Reading the interface of a minibinder for a bacterial zinc protease

The target is a zinc-dependent protease from Bacilli, or possibly one domain of that protein. The site combines helices, short strands and loops, and offers both hydrophobic and polar groups to an 84-residue minibinder. All complexes described here are computer models, and the binding outcomes are predicted from them rather than measured.

Target sequence: MYKINIIRSDSVYKNILKTPLNDRDSIFTKEILVPFKKKFEVQQIPIHNDAKQTMSAIQFLDAFQKSPKDLRMSDQMSIQYLNNDFWSNCEKYLKVAIDQFANYSISSQVSNYHFTVLLGDSQKPLMYLNKNRGGDGGIPGYIMIYLVPSTSTINSMKSLIAHEVNHNMRYQYIDWDGGSLIELIIAEGLAETM

Starting binder sequence: MRDEDEFAKALEKFLDKLGKDDDLTPDEALEDLTTFLMDFFESDDDDDDEKFEKIFRELKKEAEKNDNPFFRFFLKILKIMFSS

Predicted starting complex, target first:
Amino acid sequence: MYKINIIRSDSVYKNILKTPLNDRDSIFTKEILVPFKKKFEVQQIPIHNDAKQTMSAIQFLDAFQKSPKDLRMSDQMSIQYLNNDFWSNCEKYLKVAIDQFANYSISSQVSNYHFTVLLGDSQKPLMYLNKNRGGDGGIPGYIMIYLVPSTSTINSMKSLIAHEVNHNMRYQYIDWDGGSLIELIIAEGLAETM
Amino acid sequence: MRDEDEFAKALEKFLDKLGKDDDLTPDEALEDLTTFLMDFFESDDDDDDEKFEKIFRELKKEAEKNDNPFFRFFLKILKIMFSS
């Protein structure tokens, strides 16, 4: 049996909007990065900026996300898409996707899932080249979605979550590292050309 | 063909700056990556996969030459974008 821990990023963003710029990264670290600490540890990405030229988890996420320091009151409309119904639907999609593997005698190897959706920045190429949506489900028990909210991207959440859960379940049985994940990406590319 | 030569030259210049600029900040490095991607990844055709494979190979080569954290970090970023 497993538990799904939803990290409500909409609440975090509302708090960040009320917070002076210099204190925003601390809020983001406490409320988002700490719950995902083990994910970033496996990825060898520090959640605190330790030294000059050290790239932190916030800087890693800034390749995709609306940075905490760039969040503005005009972003409230995007945050409002991440409402109670949205999170309830995401939890349902997660449960359905995970439980479907039991049909193939494949059970969850983790007892806790951590899930969140972060605001994507539509001006960043890694977001708009991916149709303003993306995800990182490659670390067992951790699923992080990047989304530029719209009717279209919200409607894609069921398929997006199913996709990331597929990765998550695969990596519960295959050791994740840079080499193994790169091999899997190359093999998927070759399968598409077959 | 001409576009492939421009891509290879731009990739070499991008990697050279990452490896030699001791004062490059993480935010500047990320901006440089963003600019490079904007210049060469405007379509979703088959050429994008070959370009990504070349970027992965060259970043991996540079990461083996030194411990500059930007090379390994960018490998992780690009992996997420193109995992599926």

On the target, the site runs from a loop containing Lys52 to Met55, across a helix bearing Gln59 to Phe64, to a helical stretch from Pro125 to Asn130. The binder faces it mainly with its second and fourth helices. Every substitution is in the binder, and each mutant is made from and compared with the current lead, initially the starting design.

What does F70V do in the binder's fourth helix? It is predicted to impair binding severely. Phe70 rests against the target's Gln53 and Met55, whereas the valine mutant has no reliably modelled placement. Valine is hydrophobic too, but is probably too short to cover that loop.

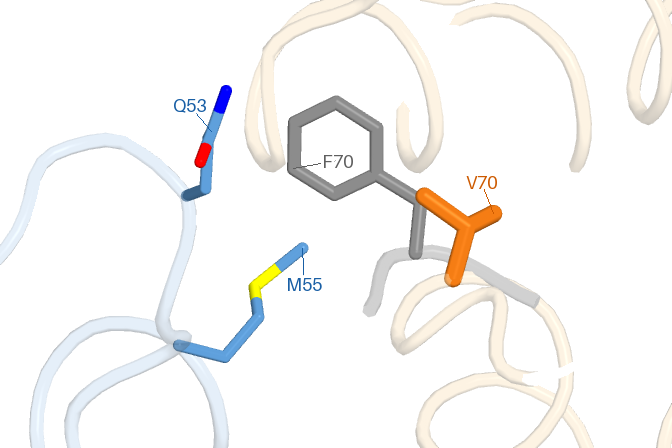
F70V beside target Gln53 and Met55, with the old side chain in gray, the new one in orange and target residues in blue. Dashes in these pictures mark polar contacts in a single prediction; the text follows the consensus of the predictions, so the two can differ.

How does F70T fare at the same position? It comes out far behind in the prediction, and the model cannot settle on a complex. Threonine has roughly valine's shape with a hydroxyl added in place of a methyl, and that polarity apparently cannot replace the ring's contact with target Gln53 and Met55.

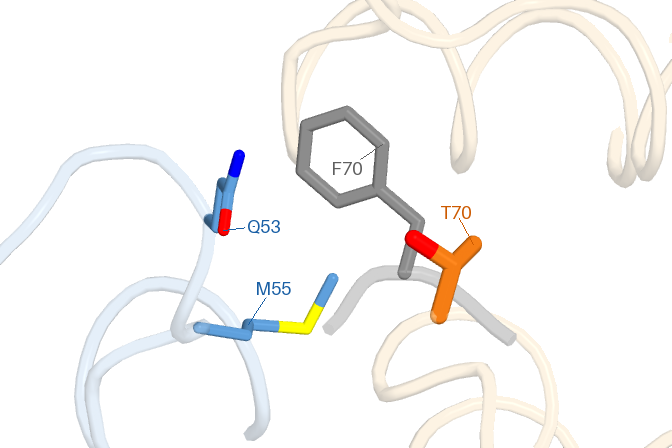
F70T with target Gln53 and Met55.

And what of F70Q? The predicted effect is strongly negative, again with no dependable binding arrangement. Glutamine reaches farther than valine or threonine, so length alone seems insufficient. Together these mutants suggest that the target's Gln53 and Met55 favor a broad, nonpolar face.

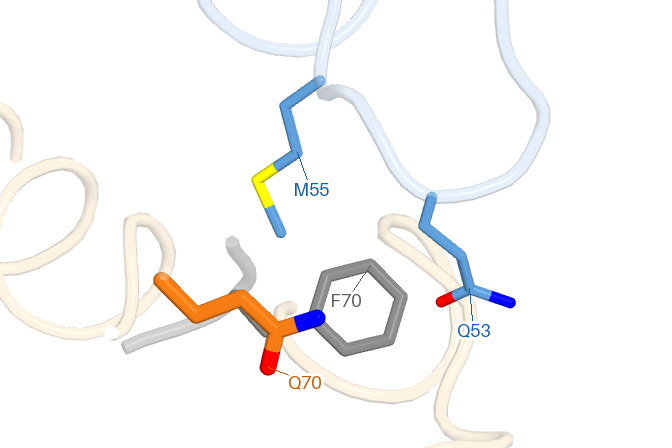
F70Q next to target Gln53 and Met55.

What follows from S84R at the binder's C-terminus? Predicted binding is essentially unchanged. Ser84 only grazes the target's His163 and Glu188, and arginine similarly skims Asn130 and His163. The added charge appears to find no firm partner, and serine stays.

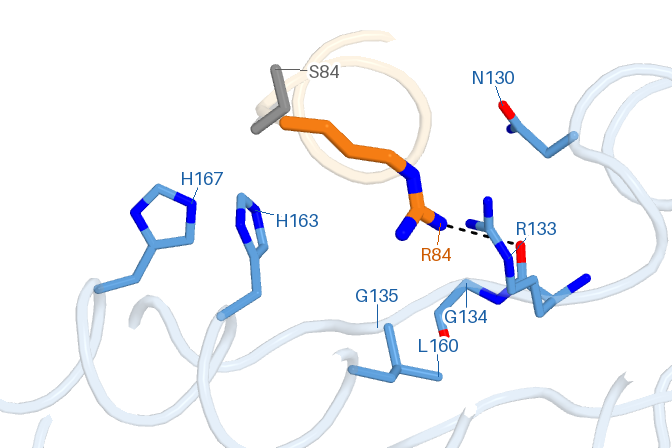
S84R among target residues including Asn130, His163 and His167.

How does the fourth helix respond to I77H? This mutant falls far behind in the prediction. Ile77 nestles among the target's Phe60, Ala63 and Phe64, while the histidine version cannot be placed with confidence. A polar ring probably suits this hydrophobic patch poorly, since its nitrogens would be buried without good hydrogen-bond partners.

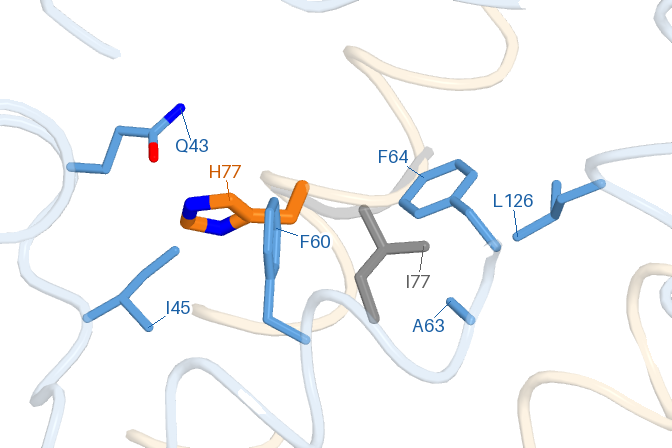
I77H overlaid on the earlier design's pose, near target Phe60, Ala63 and Phe64.

What happens with P26I, at the start of the binder's second helix? A large loss of binding is predicted. Pro26 lies against the target's Gln53 and Met55, and with isoleucine the model finds no convincing complex. The bulkier, branched side chain may crowd the target loop.

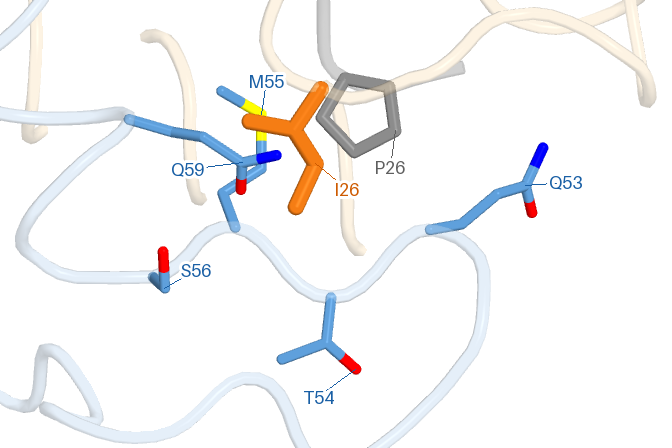
P26I superimposed on the earlier design's pose, with target Gln53, Met55 and Gln59.

Does F41T, in the loop after the second helix, alter the picture? The predicted effect is neutral. Threonine still meets the target's Leu129, as phenylalanine did. Elsewhere, binder Lys79 gains contact with target Gly178, and binder Met81 loses Leu129. The ring seems dispensable here, but the substitution offers no advantage and is not kept.

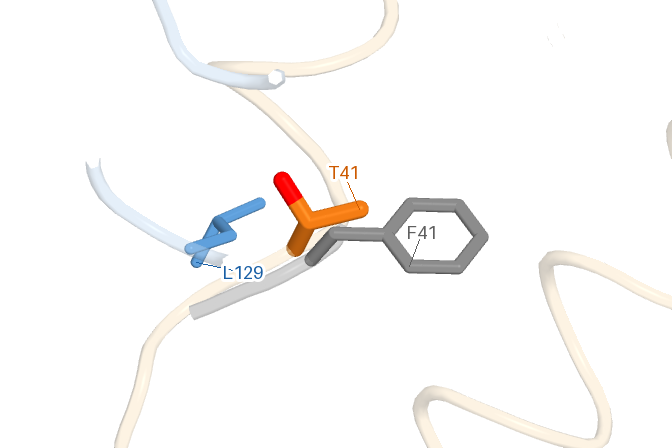
F41T alongside target Leu129.

What is the result of P26G? It is predicted to improve binding greatly. Where proline pressed against the target's Gln53 and Met55, glycine only brushes Thr54, Met55 and Gln59. Binder Asp21 and Asn68 gain hydrogen bonds to target Gln53, and binder Asp27 reaches Gln59. In exchange, binder Leu24 and Lys76 lose hydrogen bonds to target Gln53 and Gln44, respectively, and binder Phe73 leaves Phe60.

Given the isoleucine result, a plausible reading is that space is tight here, and that removing the side chain and freeing the backbone lets neighboring residues settle against the target. The P26G mutant becomes the current lead.

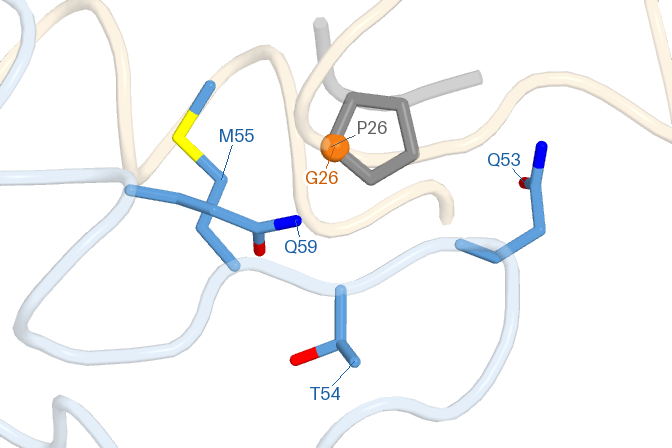
P26G with target Gln53, Thr54, Met55 and Gln59.

On this background, what does S84I do at the end of the chain? It comes out behind in the prediction. In the current lead, Ser84 forms a hydrogen bond to the backbone of target Gly135, whereas isoleucine makes only glancing contact with His163 and Glu164. Losing that bond may explain the setback. Arginine was tolerated earlier, when serine had no such bond to lose.

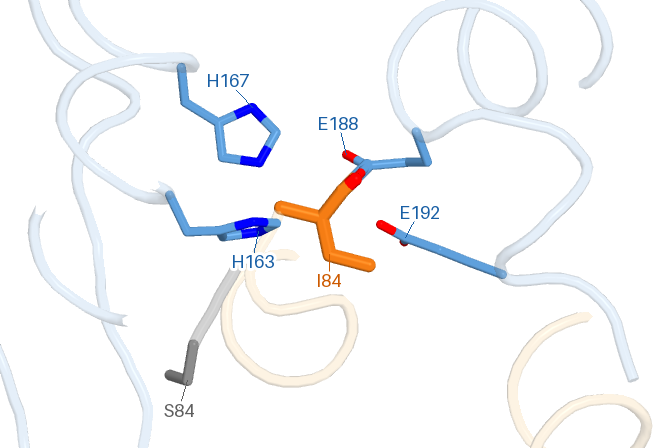
S84I with the old binder laid onto the new pose, near target His163, His167, Glu188 and Glu192.

What comes of reversing a charge in the binder's third helix with E64K? The prediction hardly moves. Neither glutamate nor lysine holds a steady contact with the target, which probably explains why the charge matters so little. Glu64 is retained.

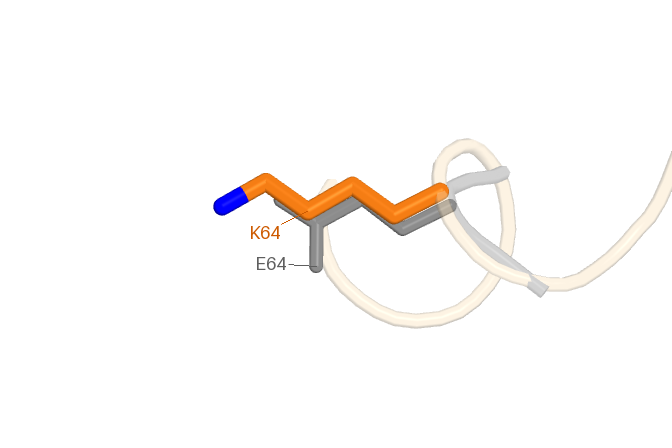
E64K, with no target residue close enough to be drawn.

How does F73L fare in the fourth helix? The predicted effect is sharply negative. Phe73 spans the target's Ile45, Pro46, Thr54 and Met55, but leucine keeps only Ile45 and Met55. Hydrogen bonds from binder Asn68 to target Gln53 and from binder Ser83 to target His167 also disappear. New contacts from binder Lys76 to Gln43 and from Ile77 to Leu126 do not appear to compensate. The ring's breadth probably helps bridge the two target loop segments.

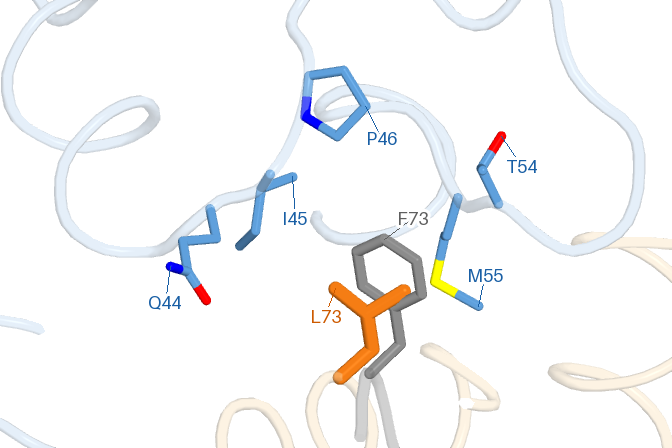
F73L amid target Ile45, Pro46, Thr54 and Met55.

What about M81V, near the end of that helix? It comes out about level in the prediction. Met81 touches the target's Leu126, Leu129 and Asn130, while valine touches only Leu126. The outer contacts therefore seem expendable, though nothing is gained and methionine remains.

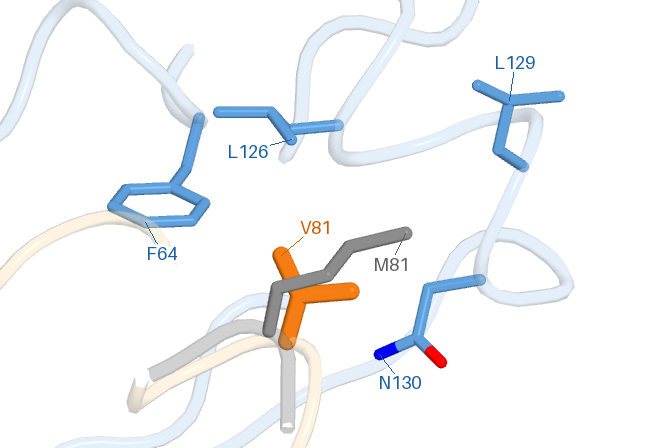
M81V near target Phe64, Leu126, Leu129 and Asn130.

Where does L30F, in the second helix, leave the design? Far behind, according to the prediction. Leu30 sits against the target's Met55, Asp62 and Ala63, and the phenylalanine mutant yields no trustworthy complex. There may be too little room for a rigid ring against the target helix.

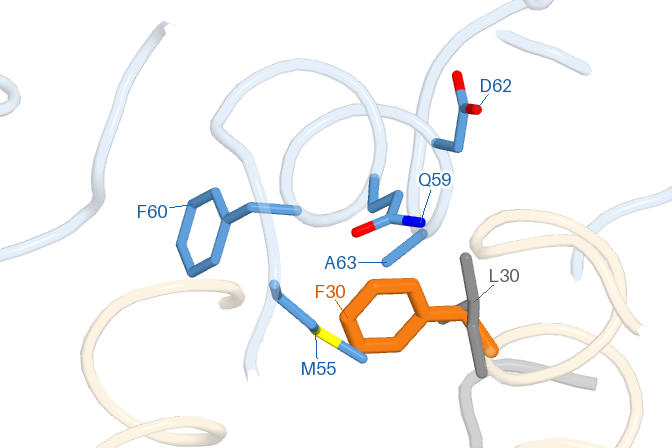
L30F overlaid on the earlier design's pose, with target Met55, Asp62 and Ala63.

What does M81L bring? It is predicted to impair binding markedly. Leucine keeps the target's Leu126 and Asn130 but loses Leu129. Elsewhere, binder Asp27 parts from target Gln59 and binder Phe70 from Thr54, while binder Phe73 trades Pro46 for Phe60. Losing Leu129 is an unlikely cause, because valine lost it without penalty. Leucine's branching may nudge the helix, but the local contacts do not explain the result.

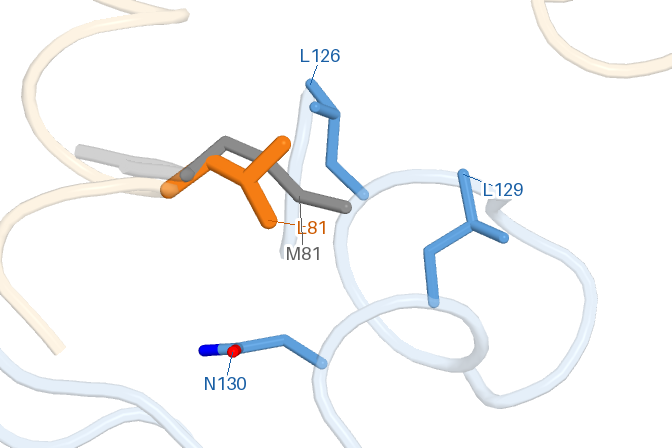
M81L beside target Leu126, Leu129 and Asn130.

How does L30N compare with the current lead? It comes out ahead in the prediction. Asparagine gives up leucine's contacts with target Met55 and Asp62, keeps Ala63 and forms a hydrogen bond to the backbone of Gln59. Binder Pro69 now meets target Thr54, and binder Phe73 shifts from Pro46 to Phe60. Binder Asp27 loses its hydrogen bond to Gln59, and binder Lys76 exchanges one to Gln43 for simple contact.

A compact amide probably suits this spot because it fits the limited space and can engage the target backbone. L30N joins P26G in the current lead.

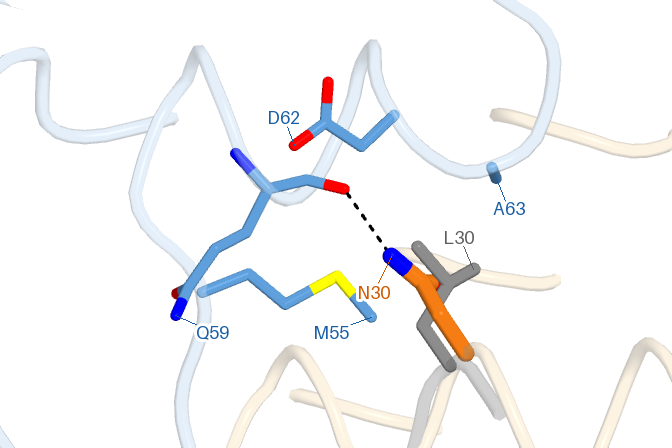
L30N with target Met55, Gln59, Asp62 and Ala63.

What happens at this position with N30W? The predicted effect is heavily negative. Asn30 supplied the bond to target Gln59 and the contact with Ala63, whereas the tryptophan mutant has no credible modelled fit. As with phenylalanine, a large ring probably cannot be accommodated.

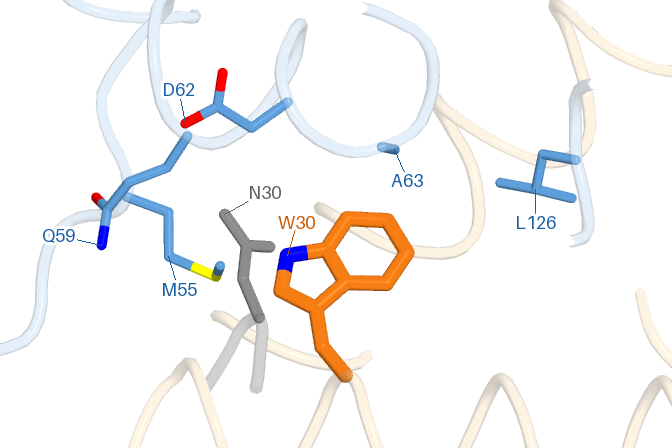
N30W among target Met55, Gln59, Asp62, Ala63 and Leu126.

The best design overall is P26G/L30N, which comes out far ahead of the start in the prediction and has a confidently modelled interface.

Final binder sequence: MRDEDEFAKALEKFLDKLGKDDDLTGDEANEDLTTFLMDFFESDDDDDDEKFEKIFRELKKEAEKNDNPFFRFFLKILKIMFSS

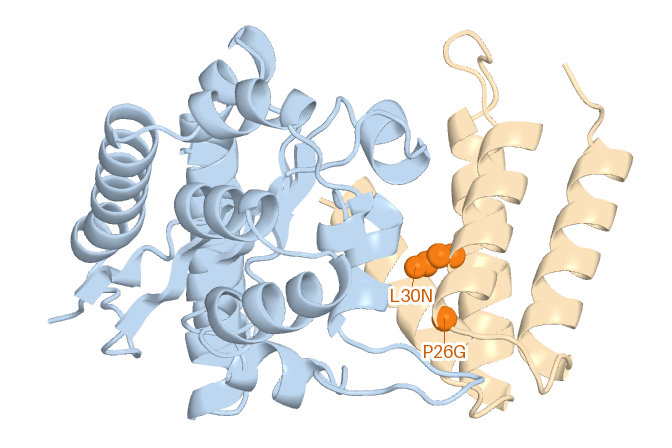
The whole final complex, with the target in pale blue, the binder in pale orange and the side chains that differ from the start as orange spheres.

For this target, the predictions favor a hydrophobic face on the binder's fourth helix: aromatic rings at Phe70 and Phe73 over the target's Met55 and neighboring loop residues, and aliphatic Ile77 against Phe60, Ala63 and Phe64. Binder position 81, by target Leu126, accepts methionine or valine but not leucine. On the second helix, the predictions favor compact residues, with glycine at 26 and asparagine at 30 to bond with the backbone of target Gln59.

The final model also has a salt bridge from binder Asp23 to target Lys52, and binder Thr34, Leu37 and Met38 against target Pro125, although these positions were not varied. Binder positions 41 and 64 appear tolerant of the substitutions tried. The predictions argue against smaller or polar replacements at 70, leucine at 73, histidine at 77, added bulk at 26, aromatic rings at 30 and isoleucine in place of the terminal serine.